# Editing a minibinder against a thioredoxin-2-like protein

The target is thioredoxin-2-like isoform X1 from Paramacrobiotus metropolitanus, possibly a single domain of it.

Target sequence: MPSPQDIPSRGSMERLLSTAGNDLIIAEFYVNWCGNCTKIAPAYEEMAQKYGNNAQFVKVDLDKTGDIHPEYGVTSTVSPTFVFIKNGVAIDRFQGSNARMLEAAIQRHV

Starting binder: MPSARELLERIRRDPGAAGEVLDRVAPILRAIIRRGSYSDEELDAIVDTLEIIVDNAGREEAARYIERMARALGSGSSLALTVIVFMRSLLR

All structures and binding effects described here come from prediction, not from measurement.

## Step 1: p.Tyr38Glu, p.Ser78Asp, p.Phe86Leu

How do binder edits p.Tyr38Glu, p.Ser78Asp and p.Phe86Leu compare with the starting design, our first incumbent? They bring a large predicted loss, and the variant cannot be placed reliably.

Originally, the binder's loop residue Tyr38 rests against target Phe94, Asn98 and Met101. In binder helix 5, Ser78 hydrogen-bonds to target Asp92 and Arg108, while Phe86 lies against target Arg100 and Met101. Removing aromatic rings and putting an acid beside target Asp92 could each contribute.

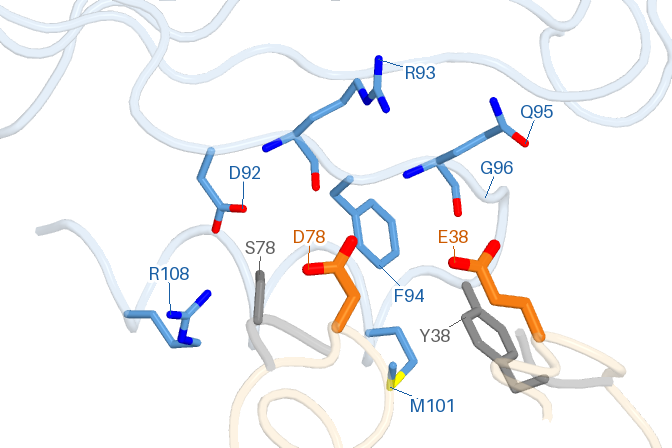
Edits p.Tyr38Glu and p.Ser78Asp, overlaid on the earlier pose near target Asp92, Phe94, Met101 and Arg108, with old side chains gray, new ones orange and target residues blue. Dashes in these pictures mark polar contacts in a single prediction; the description keeps to bonds found in a majority of the models.

## Step 2: p.Asp40Glu

What does p.Asp40Glu do in binder helix 3? Predicted affinity increases, and the variant becomes the incumbent.

Asp40 only grazes target Lys39 and Asn98, whereas Glu40 hydrogen-bonds to Asn98. The extra methylene probably lets the same charged group reach a partner.

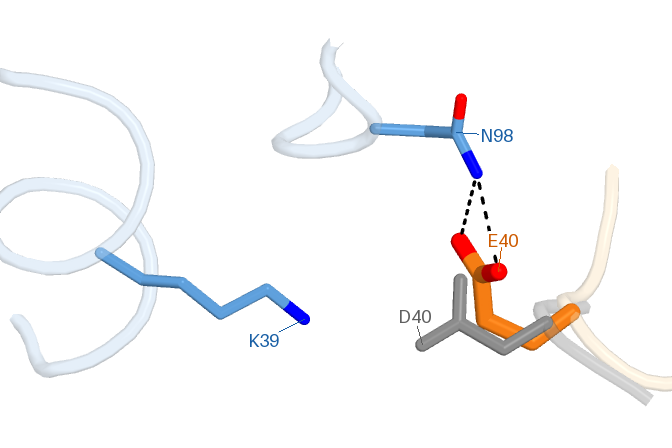
Edit p.Asp40Glu beside target Lys39 and Asn98.

## Step 3: p.Phe86Met

How does p.Phe86Met fare? It falls far behind in the prediction and is dropped.

Both side chains lie against target Arg100 and Met101. A flexible methionine may fill this space less well than a flat ring, but the unchanged partners do not explain the loss.

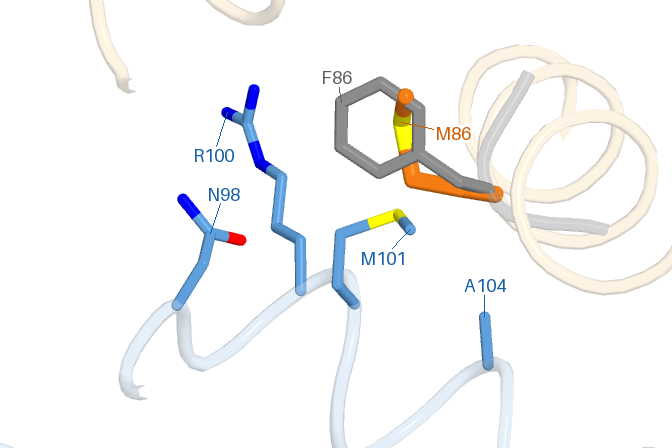
Edit p.Phe86Met among target Asn98, Arg100, Met101 and Ala104.

## Step 4: p.Gly58Ser, p.Phe86Met, p.Leu91Met

What happens when p.Phe86Met comes with p.Gly58Ser and p.Leu91Met? The result is a large predicted gain, and all three edits enter the incumbent.

Met86 again meets target Arg100 and Met101, and binder loop positions 58 and 91 make no lasting target contact before or after. Elsewhere, binder Tyr38 leaves target Phe94, Asn98 and Met101 and hydrogen-bonds to the backbone of target Gln95. Binder Glu40 gains packing with target Asn36 and a hydrogen bond to target Ser79.

Comparison with step 3 points to one or both loop edits, perhaps acting through the binder's shape.

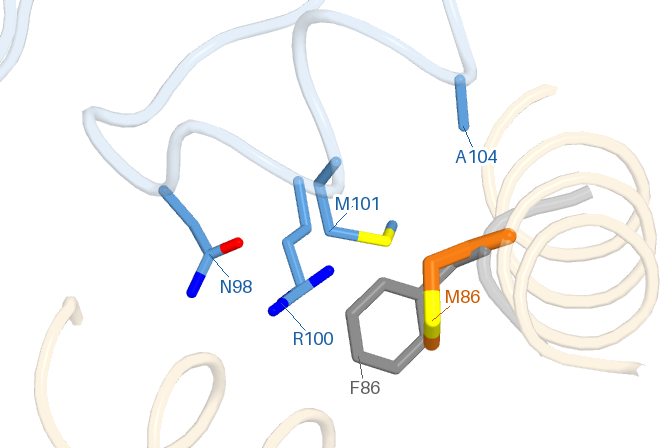
Edit p.Phe86Met with target Asn98, Arg100, Met101 and Ala104.

## Step 5: p.Asp55Lys, p.Leu79Ile

Where do p.Asp55Lys in helix 3 and p.Leu79Ile in helix 5 leave the binder? Predicted binding is improved, so both are carried forward.

Leu79 hardly reaches target Met101, but Ile79 packs against it, a natural pairing of nonpolar side chains. Asp55 has no lasting target contact, while Lys55 sits near the similarly charged target Arg100. The packing seems the likelier benefit, though neither edit is tested alone.

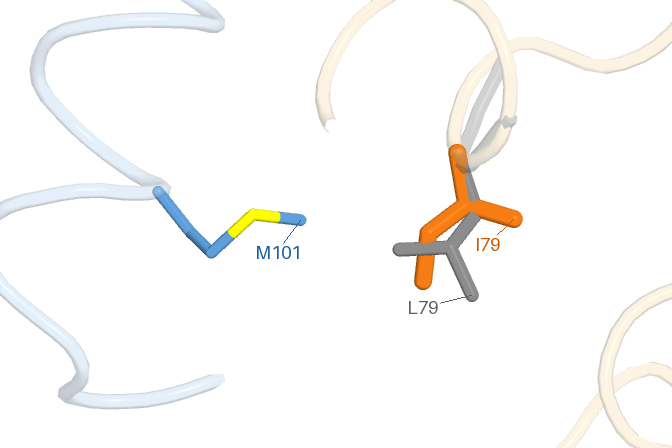
Edit p.Leu79Ile next to target Met101.

## Step 6: p.Tyr38Thr, p.Glu51Asp, p.Val85Ile

What follows from p.Tyr38Thr, p.Glu51Asp and p.Val85Ile? Predicted affinity decreases sharply, and the incumbent stays.

Thr38 loses the tyrosine's hydrogen bond to the target Gln95 backbone. In helix 3, Asp51 keeps the glutamate's salt bridge to target Arg100 but no longer packs against it. In helix 5, Ile85 touches target Ala104 and Arg108 just as valine does. Lost reach at 38 and 51 is a plausible cause, although the extra bulk at 85 may also matter.

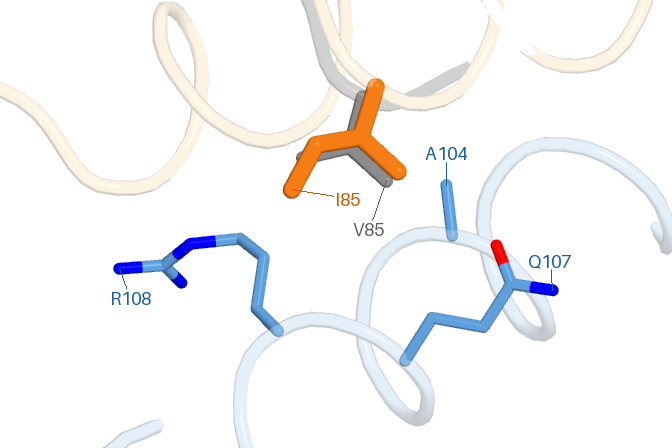
Edit p.Val85Ile near target Ala104, Gln107 and Arg108.

## Step 7: p.Val47Ala, p.Ser89Gly

How does the binder respond to p.Val47Ala and p.Ser89Gly? It suffers a large predicted loss, with no dependable binding arrangement.

In the incumbent, Val47 of helix 3 nestles against target Asn98, Arg100 and Met101, while Ser89 of helix 5 only brushes target Gln107. Alanine may leave a gap in the interface, and glycine may loosen its helix.

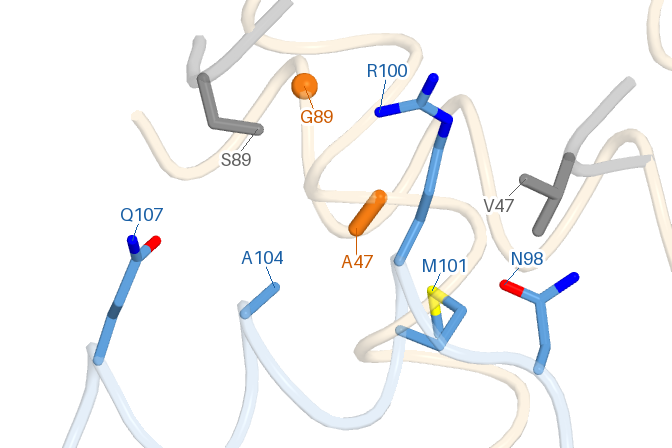
Edits p.Val47Ala and p.Ser89Gly, overlaid on the earlier pose near target Asn98, Arg100, Met101 and Gln107.

## Step 8: p.Glu41Asp, p.Val85Asp

What is the effect of p.Glu41Asp and p.Val85Asp? Predicted binding is greatly reduced, and neither is kept.

Position 41, in binder helix 3, has no persistent target contact with either acid. Asp85 still touches target Arg108 but loses valine's packing with target Ala104. A charged group probably suits this small nonpolar patch poorly, even with an arginine nearby.

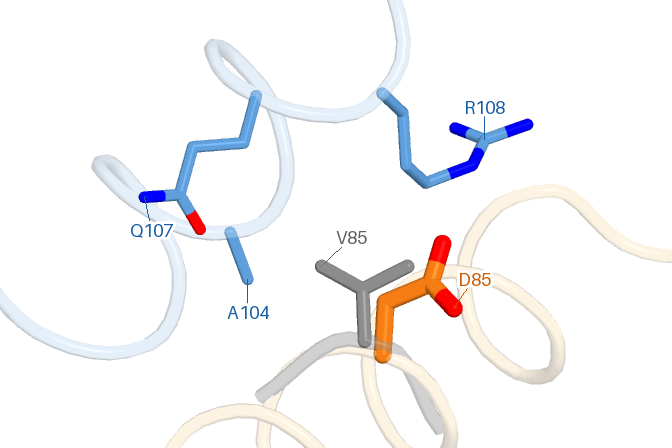
Edit p.Val85Asp near target Ala104, Gln107 and Arg108.

## Step 9: p.Glu40Gln, p.Thr82Tyr

How do p.Glu40Gln and p.Thr82Tyr compare with the incumbent? They come out far behind in the prediction, which finds no trustworthy placement.

The incumbent's Glu40 fits against target Asn36, Ser79, Gly96 and Ser97, hydrogen-bonding to Ser79 and to the side chain and backbone of Ser97. Its Thr82, in helix 5, contacts target Met101, Ala104 and Ala105 and hydrogen-bonds to target Arg108. Neutral glutamine may weaken the first network, and tyrosine may be too big for the second site.

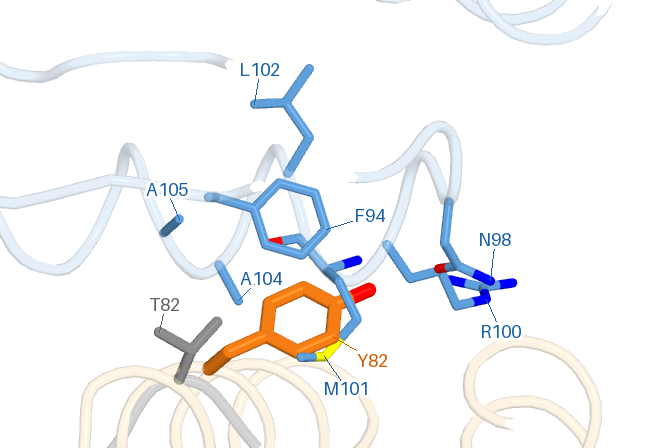
Edit p.Thr82Tyr, overlaid on the earlier pose near target Met101, Ala104 and Ala105.

## Step 10: p.Leu90Asp

What does p.Leu90Asp do in binder helix 5? It causes a large predicted loss and leaves the binding arrangement uncertain.

Leu90 lies against target Arg100. An acid might seem a natural partner, but arginine also offers a hydrocarbon stem to pack against. This isolated edit suggests that leucine's nonpolar bulk matters more here than an opposite charge, whether for that contact or for the binder's own fold.

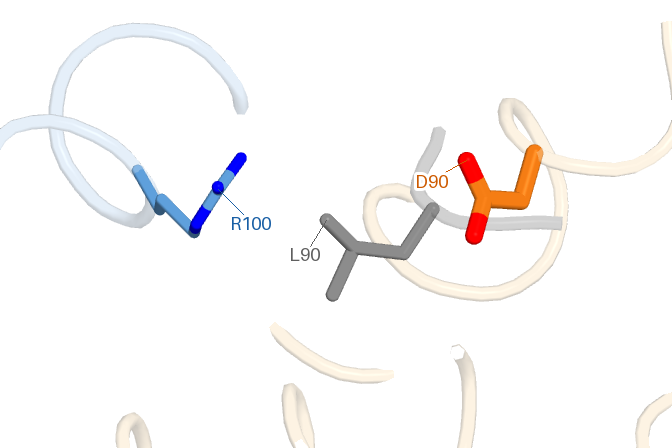
Edit p.Leu90Asp, overlaid on the earlier pose beside target Arg100.

## Step 11: p.Val47Lys, p.Ile79Ala

What comes of p.Val47Lys with p.Ile79Ala? Predicted affinity decreases steeply, and no convincing complex emerges.

Binder Val47 and Ile79 both cover target Met101, with Val47 also touching target Asn98 and Arg100. Lysine would bring a positive charge near that arginine, and alanine would shrink the nonpolar cover. Either could account for the result.

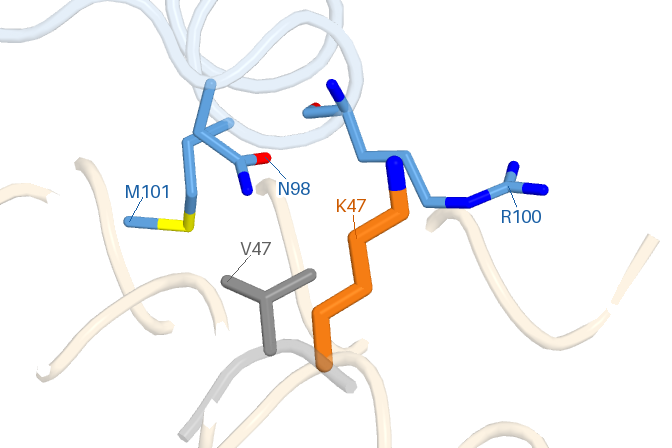
Edit p.Val47Lys, overlaid on the earlier pose near target Asn98, Arg100 and Met101.

## Step 12: p.Val47Ala, p.Glu51Ser

How does p.Val47Ala fare alongside p.Glu51Ser? The pair gives a large predicted loss and is set aside.

Ala47 loses target Arg100 and only skims target Asn98 and Met101. Ser51 offers Arg100 a hydrogen bond in place of glutamate's packing and salt bridge. Other contacts go too: binder Glu40 stops packing with target Ser97, binder Met86 leaves target Ala104, and binder Asp44 loses its salt bridge to target Lys39. The smaller side chains appear to loosen the wider interface.

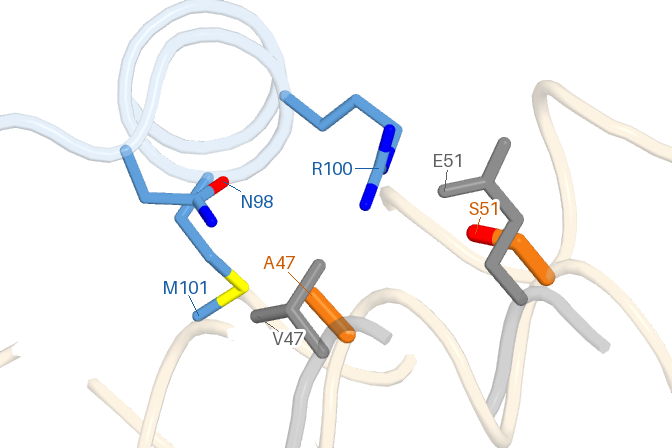
Edits p.Val47Ala and p.Glu51Ser facing target Asn98, Arg100 and Met101.

## Step 13: p.Tyr38His, p.Glu40Leu

What changes with p.Tyr38His and p.Glu40Leu? Predicted binding is reduced, though less severely than in step 12, and the incumbent stands.

His38 makes only glancing contact with target Gln95, without tyrosine's hydrogen bond. Leu40 still fits against target Asn36, Ser79 and Gly96 but cannot reproduce glutamate's hydrogen bonds to Ser79 and Ser97. Filling the space seems to be only part of what this polar site needs.

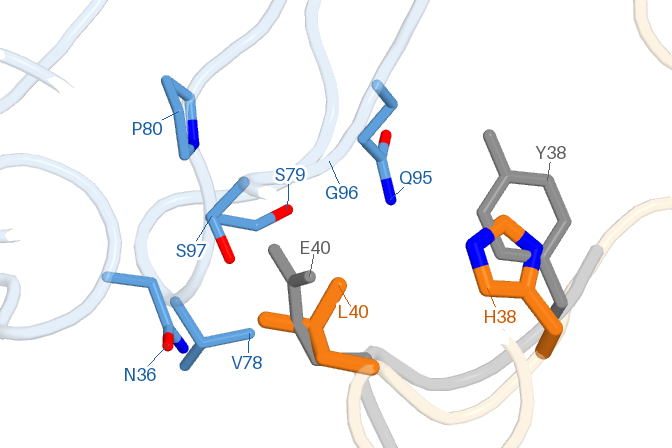
Edits p.Glu40Leu and p.Tyr38His near target Asn36, Ser79, Gln95, Gly96 and Ser97.

## Step 14: p.Ser78Lys

Where does p.Ser78Lys leave the design? It lands far behind in the prediction and is not adopted.

Ser78 hydrogen-bonds to both target Asp92 and Arg108. Lys78 instead lies along Asp92 and hydrogen-bonds to the backbone of target Ile91. A small hydroxyl can donate and accept hydrogen bonds, which probably suits these oppositely charged partners better than a long, positive side chain does.

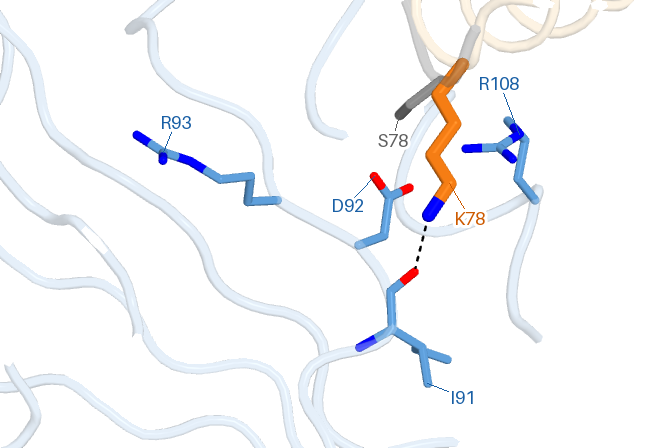
Edit p.Ser78Lys near target Ile91, Asp92, Arg93 and Arg108.

## Step 15: p.Tyr38Glu, p.Glu40Lys, p.Leu90Arg

What do p.Tyr38Glu, p.Glu40Lys and p.Leu90Arg do together? Predicted affinity decreases greatly, so all three are discarded.

Glu38 loses the hydrogen bond to target Gln95. Lys40 keeps the bond to the target Ser97 backbone but gives up glutamate's other contacts and lies against target Lys39. Arg90, like leucine, touches target Arg100.

Binder Asp48 gains a salt bridge to that arginine, but binder Glu51 stops packing with it, binder Leu43 leaves target Phe94, and binder Asp44 loses its bridge to target Lys39. Lost contacts and neighbouring positive charges could both be responsible.

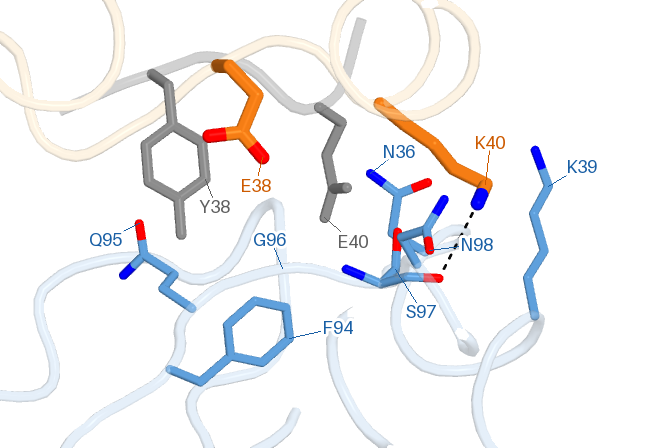
Edits p.Glu40Lys and p.Tyr38Glu near target Asn36, Lys39, Gln95 and Ser97.

## Step 16: p.Glu40Ile, p.Glu51Pro, p.Leu90Ile

How does the design take p.Glu40Ile, p.Glu51Pro and p.Leu90Ile? There is a large predicted loss, and the binder shifts on the target.

Ile40 touches target Ser79, Gln95 and Gly96 without hydrogen bonding. Pro51 contacts target Arg100 but forms no salt bridge, and Ile90 scarcely reaches that arginine. Binder Leu43 also loses target Phe94 and Met101, and binder Asp44 its bridge to target Lys39. Proline may distort helix 3, adding to the loss of polar anchors.

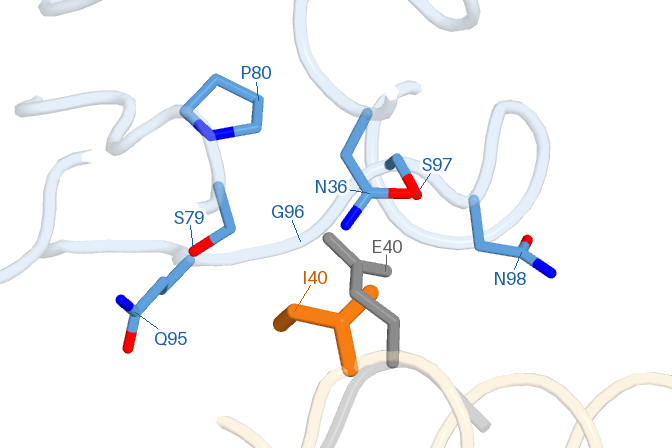
Edit p.Glu40Ile near target Ser79, Gln95, Gly96 and Ser97.

## Step 17: p.Ser78Met, p.Leu90Trp

What results from p.Ser78Met and p.Leu90Trp? Predicted binding is much reduced, with no reliable placement.

Methionine lacks the hydroxyl that links binder Ser78 to target Asp92 and Arg108. Tryptophan is far bulkier than the leucine resting on target Arg100 and may not fit. Their separate effects remain unknown.

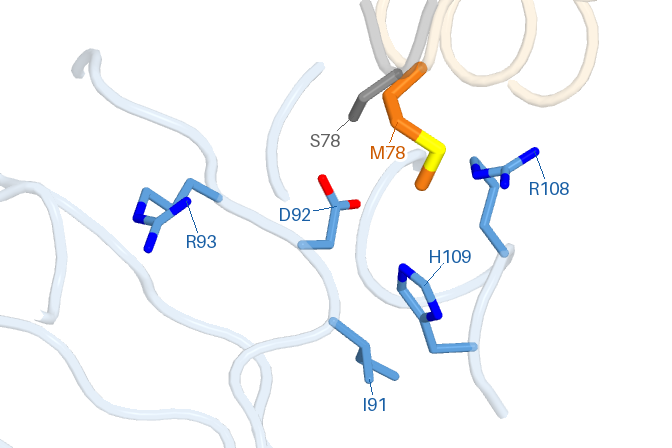
Edit p.Ser78Met, overlaid on the earlier pose near target Ile91, Asp92 and Arg108.

## Step 18: p.Leu81Arg, p.Thr82Asp

How do p.Leu81Arg and p.Thr82Asp fare in helix 5? They come out far behind in the prediction, leaving the incumbent in place.

Arg81 loses leucine's packing with target Arg108, and Asp82 loses threonine's contacts with target Met101, Ala104, Ala105 and Arg108. Binder Ser78 also stops hydrogen-bonding to Arg108, while binder Leu43 and Asp44 let go of target Phe94 and Lys39, respectively. Charged groups on this largely nonpolar face probably push the helix away.

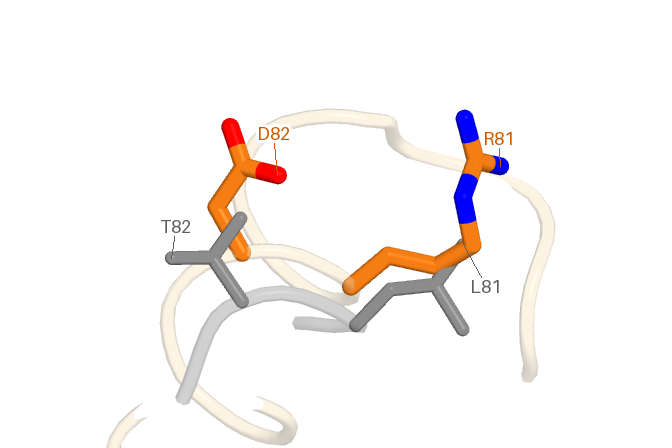
Edits p.Thr82Asp and p.Leu81Arg, with the old binder overlaid on the new pose and no target residue near enough to draw.

## The resulting design

The best design overall is the incumbent from step 5, carrying p.Asp40Glu, p.Asp55Lys, p.Gly58Ser, p.Leu79Ile, p.Phe86Met and p.Leu91Met. It shows a large predicted gain over the start, and its interface is modelled with confidence.

Final binder: MPSARELLERIRRDPGAAGEVLDRVAPILRAIIRRGSYSEEELDAIVDTLEIIVKNASREEAARYIERMARALGSGSSIALTVIVMMRSLMR

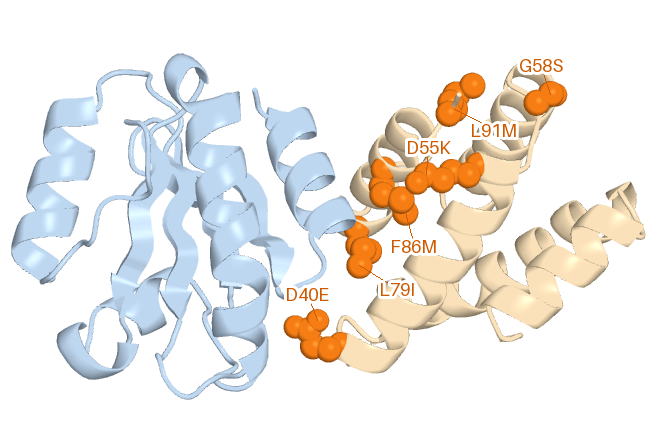
The whole final complex, with the target pale blue, the binder pale orange and side chains that differ from the start as orange spheres.

## What this target wants from a binder

The predictions favor nonpolar cover over the target helix bearing Arg100, Met101, Ala104 and Arg108. Binder Leu43, Val47, Ile79, Val83 and Met86 surround target Met101, Leu81 and Val85 meet target Arg108, and Leu90 rests on target Arg100. Binder Thr82 combines compact packing with a hydrogen bond to Arg108. Met86 comes out ahead only with the accompanying loop edits.

Around that patch, they favor polar side chains of the appropriate length: binder Tyr38 for the target Gln95 backbone, Glu40 for target Ser79 and Ser97, Asp44 for target Lys39 and Asn98, Glu51 for target Arg100, and a small serine at 78 for target Asp92 and Arg108.

The predictions argue against charges at binder positions 47, 81, 82, 85 and 90, shorter side chains at 38, 47 and 51, bulk at 78 and 82, and giving up glutamate at 40. The clearest evidence concerns Glu40, Ser78 and Leu90, each examined through an isolated edit; the other preferences rest on combined edits or modelled contacts.